Substitutions in a minibinder against a Nannocystis ATP-grasp domain-containing protein

The target is an ATP-grasp domain-containing protein from Nannocystis.

Target sequence: MRVLFCTDPLLERGPDRAFAPEVAAADVAGVAWSCVDFEALVAGDVAAALRRVPASEGAEVAIYRGWMLPVAAYDALHAGLVARGLQLVNDPAAYRSAHLLPAALPYLADDTPETVVLPREDGFAWSRIEAALARFGGRALVVKDYVKSRKHEWSDACFIRAADDGAEVRRVVGNFLERQGDDLVGGLVFRAYEPLVPLGNHPRSDMPLPREWRRFIADGRALVESPAWEIADSAAPPEFAALAGRVPSRFFSLDLAERQAGGWTAIELGDGQVAGLPPQLDPAVFYRALAAWDPQPV

Starting minibinder sequence: GGERFEKIVRVYRRFKKYGKRFGKESDDYEEISEEMEEAIDEFEEDDDDDEDDEEREEELEDVLYEFILVLR

Here is the predicted structure of the unmutated complex.
Amino acid sequence: MRVLFCTDPLLERGPDRAFAPEVAAADVAGVAWSCVDFEALVAGDVAAALRRVPASEGAEVAIYRGWMLPVAAYDALHAGLVARGLQLVNDPAAYRSAHLLPAALPYLADDTPETVVLPREDGFAWSRIEAALARFGGRALVVKDYVKSRKHEWSDACFIRAADDGAEVRRVVGNFLERQGDDLVGGLVFRAYEPLVPLGNHPRSDMPLPREWRRFIADGRALVESPAWEIADSAAPPEFAALAGRVPSRFFSLDLAERQAGGWTAIELGDGQVAGLPPQLDPAVFYRALAAWDPQPV
Amino acid sequence: GGERFEKIVRVYRRFKKYGKRFGKESDDYEEISEEMEEAIDEFEEDDDDDEDDEEREEELEDVLYEFILVLR
């Protein structure tokens, strides 16, 4: 197995400085790595992106550890690596299954709050949005696209106080769409708001933070986990073994939060190749775990 | 500027659009993004033809790396 880091964007060789702690941890753990040019990859120039990636004589698993990729860029990376004898740990379908919320919903099932998806291809007429939200009645919602929300703009572009309040919906959704602009991924996603146990406040912004953990799953089993925020938390989530086993991805992240109403909910899946390490997760622990896992081609 | 400046601006715009990790957004993003925009504008407005361009480009690169670190 080999890890693929992003190349330094200005030097065009060596790893991006943002990944220096992970590169150092990979070296200590004896995990081999190569660099992929991120700018070339998102520009669609796969040959340039893979210029510094040595071919493998036999089938070898590659684990990308870098910036989020649009699905077209991931598809191109996957195809380009196959030509080099490398198999990404997740094929394109597996990447989508965790990276795009609508693709993750069948696997999240009842472990996540009720969710409605509006693809951009069908347009965002207000009558269509209102019809889609009718099932929520007067419930509070959050809005996001297929990948990201605007939580830092909570009242303006994320939180909807009541799904049946047309003026509120138009204000919040209108702001979200305007602020996302061309960066909108896939369409609109509306989720029933779930009140979460407050843990504390962010040390720099004083923003309220919920009791939330990030867990990395490898071949259906927990690999490593950590509190999501800088605040220490010893109240780890339950195992979620059934959820971990049914997601069709070999390597994904699972964000778990404790509900004020009791129990835990799965907030979100992410592809493990693009999921950041929480501040309290030691990169050395993560790379020792990857080395011990040592995924083989399937 | 020259080719180095144009590359710095291209990299900044690419990372601003695509350079995100899956997870939590940094509270510092807007501040650092504004700092980068201001540094670019100051570079373009300073029409000096002297030897300071290399030093100015290095300073602009340092701001760019700070911006990229905020995205991680």

All structures and binding effects here are computed, and none is measured.

Trial 1 makes K7I, R10K and K20F in the starting binder, which serves as the reference until a variant improves on it. Predicted affinity falls. I7 gives up the lysine's salt bridge to target E12 and hydrogen bond to the target L10 backbone, while K10, though still positive, does not hold target E39. F20 keeps the backbone hydrogen bond to target M68, so the lost polar contacts are the likelier cause.

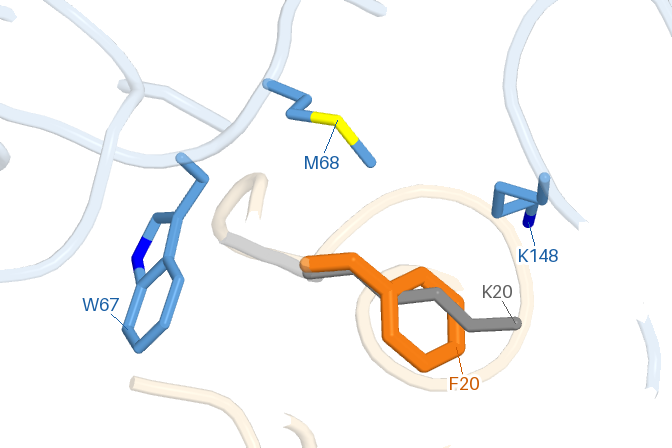
K20F is shown near target W67, M68 and K148, with the old side chain gray, the new one orange and target residues blue. In every panel, a dashed line is a polar contact in that particular model; a bond that most other predictions lack is treated as absent in the text.

Trial 2 combines K7R, D62E and I68L, and predicted affinity falls. R7 keeps the salt bridge to target E12, L68 still lies against target W67, and position 62 has no stable contact in either form. The binder moves, however, and its R21 loses target F19 and E22. The local contacts do not reveal which substitution is responsible.

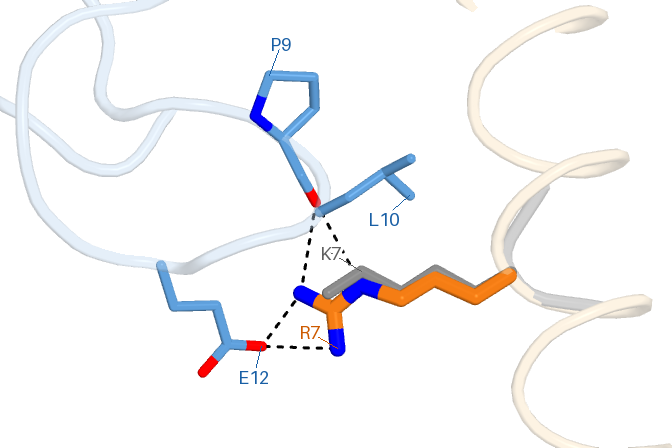
K7R is shown with target P9, L10 and E12, the old binder overlaid on the new pose.

In trial 3, V11Y, F22Y and Y65Q lower predicted affinity. Y11 gains hydrogen bonds to target D16 and A18, but Y22 leaves the phenylalanine's site among target M68, L269 and V274 as the binder repositions. Q65 hydrogen-bonds to target R17 but loses the tyrosine's hydrogen bond to target D8 and its ring packing. These losses appear to outweigh the gains.

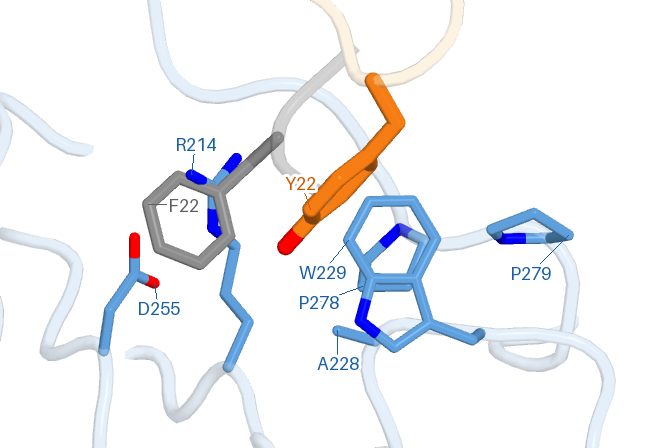
F22Y is shown with target R214, A228, W229 and P278, the old binder overlaid on the new pose.

Trial 4 introduces K20L, R21Y and Y65F, and predicted affinity drops. Binder R21 forms a salt bridge with target E22 and hydrogen bonds to the target backbone, whereas Y21 only grazes target M68. F65 lacks the hydroxyl that could bond to target D8. New packing of L20 against target M68 and K148 apparently does not compensate.

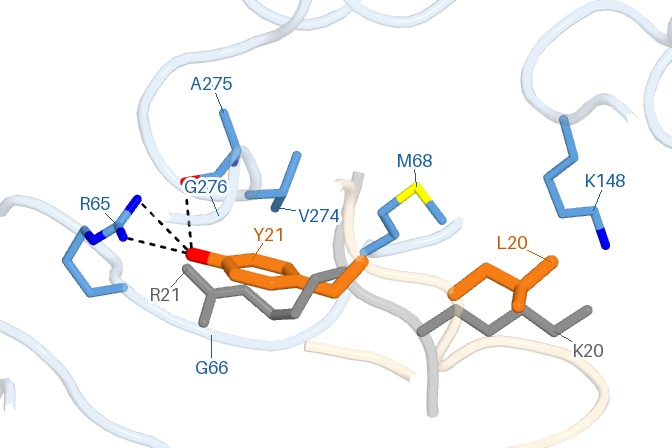
R21Y and K20L are shown with target G66, M68, K148 and V274.

With K7Y, G23E and Y65Q in trial 5, predicted affinity falls sharply. The variant cannot be placed reliably, so its contacts are unknown. In the reference, binder K7 pairs with target E12, binder Y65 bonds to target D8, and the backbone of loop residue G23 bonds to target K148. Replacing glycine may restrict that binder loop, but any of the substitutions could be at fault.

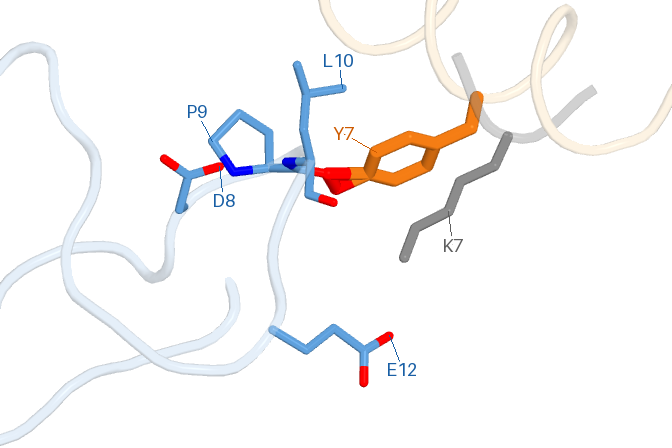
K7Y is shown with target D8, P9, L10 and E12.

Trial 6 tests R21H, L64M and I68W and gives a large fall in predicted affinity. No dependable binding arrangement emerges. Histidine may be too short to reproduce the arginine's polar network, and tryptophan may crowd target W67, which I68 touches in the reference. The effect of replacing L64, beside target L10, cannot be separated from these.

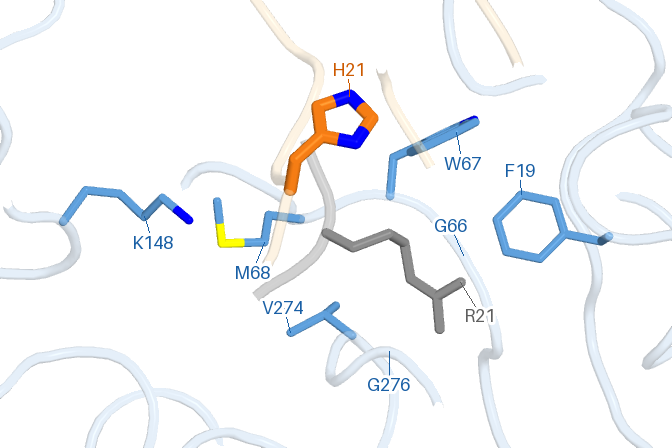
R21H is shown with target F19, G66, W67 and V274, the variant overlaid on the earlier pose.

Trial 7, with K17G and F67L, leaves predicted affinity about unchanged. Binder position 17 only brushes target D183, and binder position 67 has no lasting contact, before or after. The binder resettles, gaining a salt bridge from its R14 to target E39 while losing those of its K7 and R10. The changes seem to balance, and the starting design remains the reference.

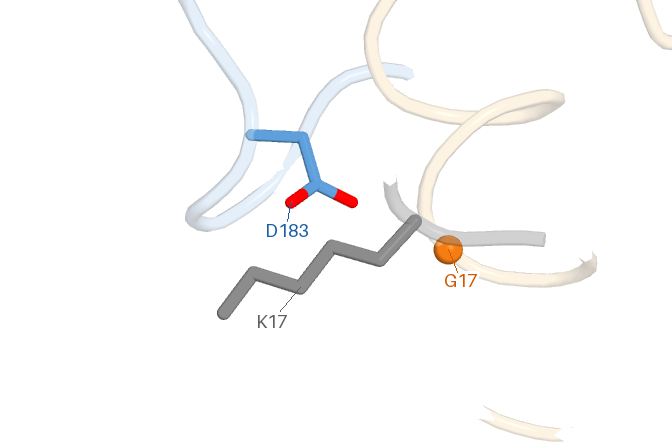
K17G is shown with target D183.

Trial 8 makes Y18Q and E30F, and predicted affinity rises. In the binder's first helix, Y18 rests against target F38, V42 and P70; the slimmer Q18 keeps F38 and adds a hydrogen bond to the target M68 backbone. In the second helix, E30F removes a negative charge near target E153, and the new ring makes only light contact with target H152. The hydrogen bond, relief of repulsion, or both could explain the gain.

The binder also shifts. Its K17 now pairs with target D183, and its K20 leaves target M68 for R179, Q180 and D183, while its K7 loses target E12. Both substitutions are carried forward in the new reference.

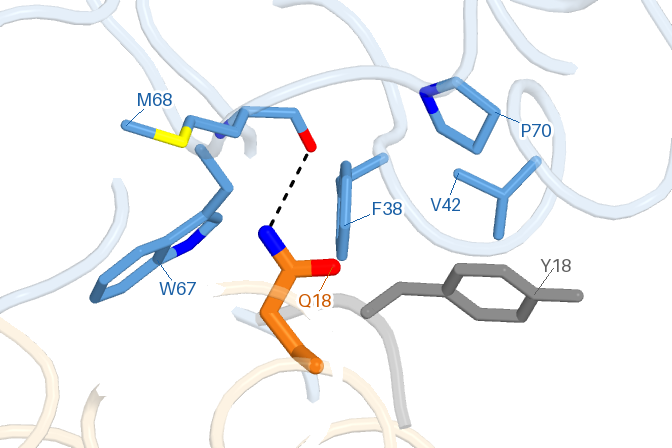
Y18Q is shown with target F38, V42, M68 and P70.

Trial 9 introduces K20R, R21F and E31M, and predicted affinity falls steeply. The variant's position on the target is uncertain. In the reference, binder R21 now makes only marginal contact and E31 has no steady partner, whereas K20 engages target R179, Q180 and D183. Disturbing this lysine or removing the neighboring positive charge may be costly.

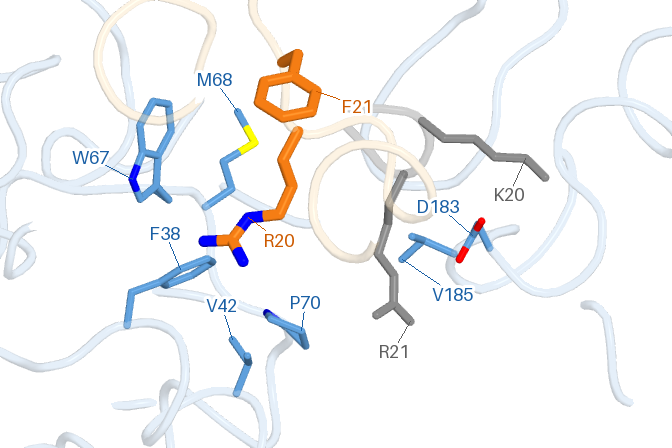
K20R and R21F are shown with target M68, P70, D183 and V185, the variant overlaid on the earlier pose.

In trial 10, I8L, R10Q and L71H bring a large drop in predicted affinity. Without a reliable model of the complex, only the old contacts offer clues. Neutral glutamine cannot keep the salt bridge from binder R10 to target E39, and histidine is a more polar partner than leucine for target W67. I8L also reshapes a side chain lying against target L10.

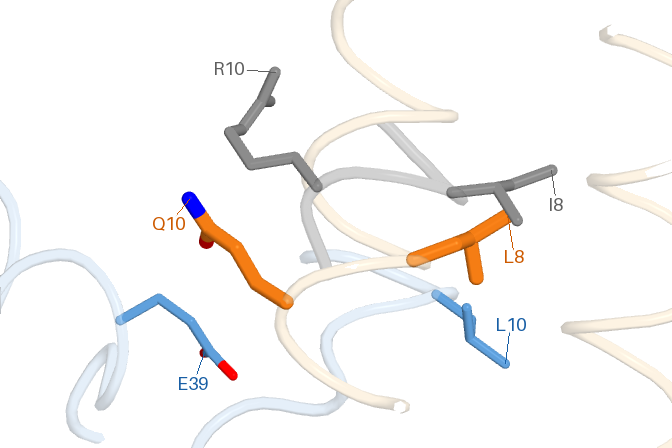
I8L and R10Q are shown with target L10 and E39.

Trial 11 combines F15L, F22A and D27W; predicted affinity falls far below the reference. The binding geometry is unresolved. In the reference, binder F15 sits against target P9, F38 and W67, and binder F22 against target M68 and V147, so shrinking both probably removes important hydrophobic packing. Binder D27 only skims target R204 and S205, and the effect of tryptophan there is unknown.

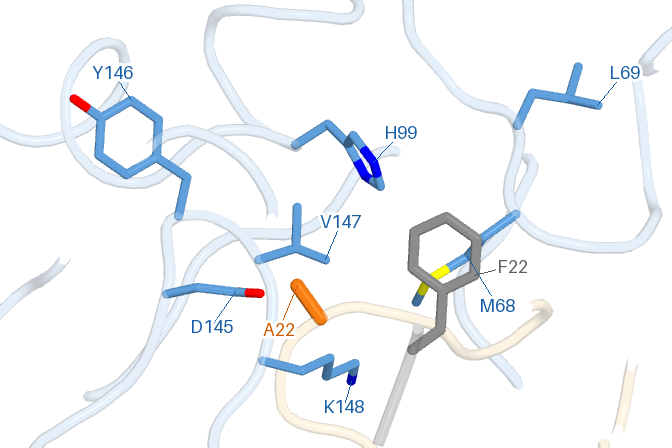
F22A is shown with target M68, L69 and V147, the variant overlaid on the earlier pose.

Trial 12 tests K17N, Q18V and R72L, and predicted affinity falls sharply. N17 loses the salt bridge to target D183, V18 the hydrogen bond to target M68, and L72 both the salt bridge to target E22 and the hydrogen bond to target A18. The binder moves, yet packing at its positions 18 and 72 survives, which suggests that nonpolar contact cannot replace these polar interactions.

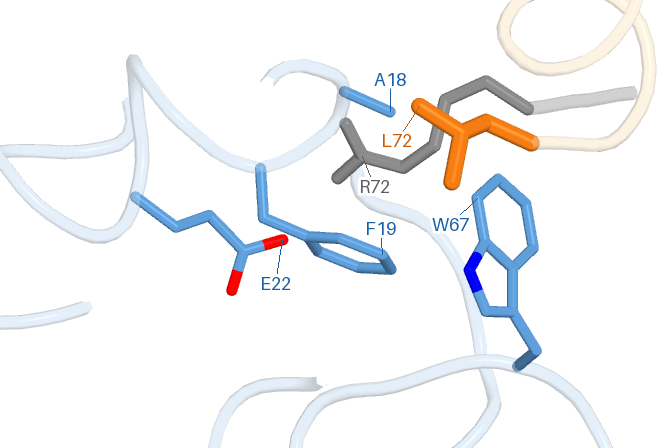
R72L is shown with target A18, F19, E22 and W67.

F15L and R72K, in trial 13, greatly reduce predicted affinity. No trustworthy placement is found. Leucine offers less surface than phenylalanine to target P9, F38 and W67, and lysine keeps the charge but not arginine's broad hydrogen-bonding group near target A18. F15L is shared with trial 11, which casts suspicion on it without isolating it.

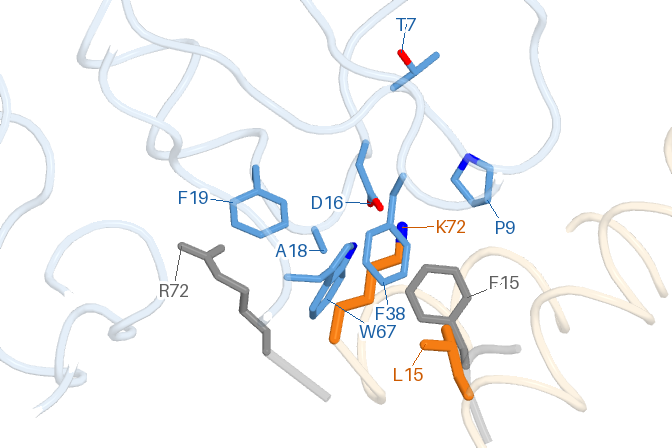
R72K and F15L are shown with target P9, A18, F38 and W67, the variant overlaid on the earlier pose.

Trial 14 introduces K7R, R14L and D28E, and predicted affinity rises. Binder K7 hydrogen-bonds to the target backbone at L10, whereas R7 reaches it at P9, L10 and L11, as suits a guanidinium group with several donors. L14 exchanges the arginine's contact with target V42 for packing against target F38 and E39, and E28 preserves the salt bridge to target R204. Positions 7 and 14 are the likelier sources of the gain, although neither is tested alone. All three substitutions enter the reference.

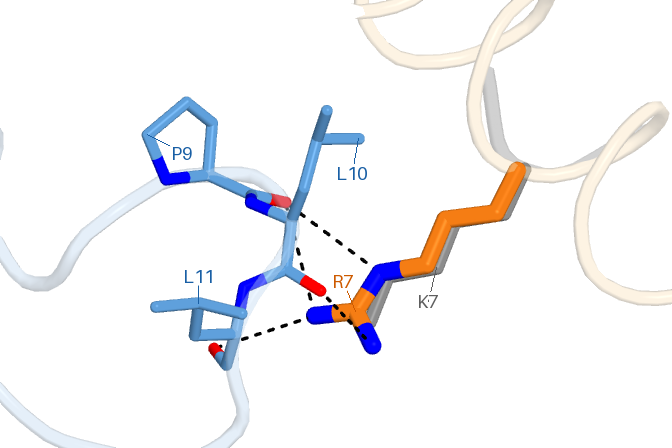
K7R is shown with target P9, L10 and L11.

Trial 15 makes D62E and I68L, giving a steep fall in predicted affinity. Binder position 62 still has no stable partner. Where I68 presses against target W67, L68 only grazes it and target P9, and binder K20, R21 and F22 lose packing elsewhere. The branching of isoleucine may help seat the third helix, consistent with the fall in trial 2.

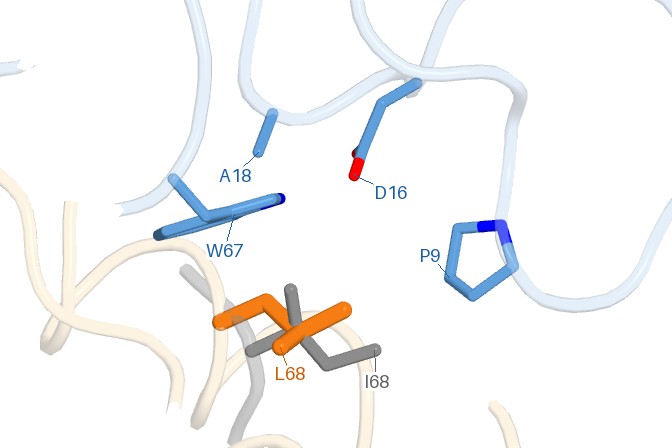
I68L is shown with target P9, D16, A18 and W67.

In trial 16, R4Y, I68L and L69I sharply lower predicted affinity. Y4 gains only a glancing contact with target L10, I69 draws back from target A18, and binder Y65 loses target P9. L68 keeps its contact with target W67 here, so these modest changes do not fully explain the size of the fall. Every variant carrying I68L fares worse, though always with other substitutions present.

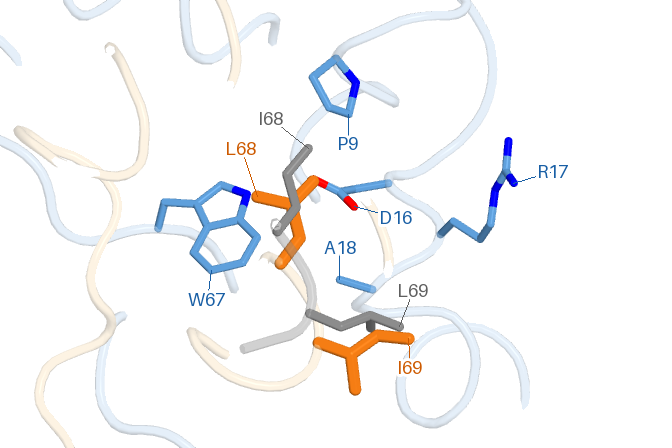
I68L and L69I are shown with target P9, R17, A18 and W67.

Trial 17 pairs L69W with L71R, and predicted affinity falls by a wide margin. W69 extends the leucine's contact with target A18 to target D16 and R17, but R71 loses target W67. The binder changes position, and its K20 no longer pairs with target D183. As in trial 10, a polar replacement for L71 is a plausible cause, though the bulk of W69 may contribute.

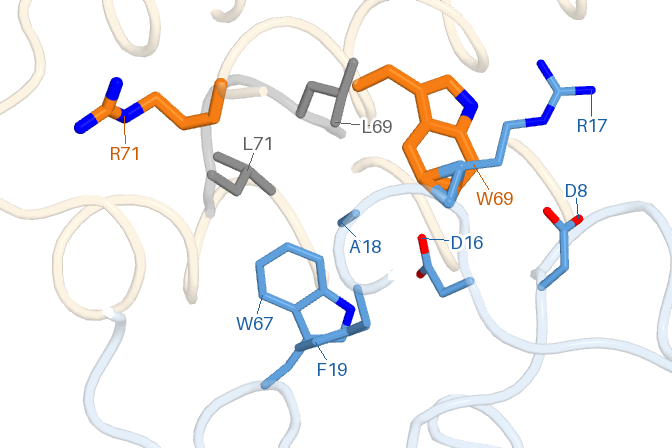
L69W and L71R are shown with target D16, R17, A18 and W67.

The best design is that of trial 14, which carries K7R, R14L, Y18Q, D28E and E30F. Its predicted affinity is far above that of the starting design, and its interface is modelled with confidence.

Final sequence: GGERFERIVRVYRLFKKQGKRFGKESDEYFEISEEMEEAIDEFEEDDDDDEDDEEREEELEDVLYEFILVLR

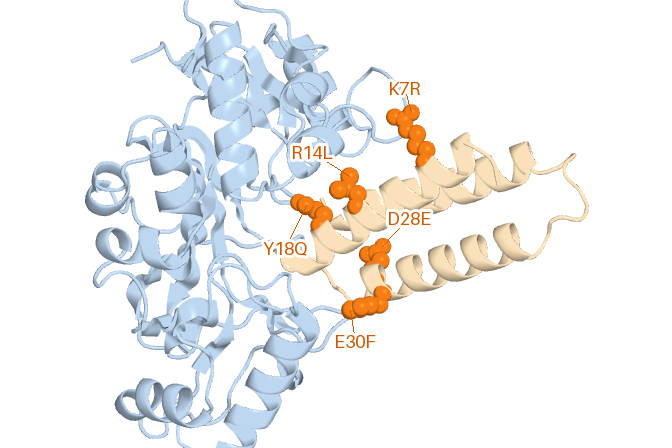
The final complex is shown with the target pale blue, the binder pale orange and the side chains that differ from the start as orange spheres.

The predictions favor a binder whose first and third helices cover target P9, L10, F38 and W67 with closely fitted hydrophobic side chains. On the binder, these are V11, L14 and an aromatic F15, together with L64, a branched I68 and a nonpolar L71. Binder L69 adds packing against target A18, F22 against target M68 and V147, and Y65 combines ring packing with a hydrogen bond to target D8.

Around this core, they favor hydrogen-bond donors that reach the target backbone: arginine at binder positions 7 and 72 and glutamine at 18. They also favor complementary charge, with binder R10 facing target E39, binder K17, K20 and R21 facing target D183, an acid at binder position 28 facing target R204, and no acid at position 30 near target E153. The changes to avoid are smaller side chains at binder positions 15 and 22, leucine or tryptophan at 68, polar residues at 71, and replacements that strip polar contacts from 7, 10, 18, 65 or 72. Because the substitutions are tested in groups, each of these preferences remains an inference.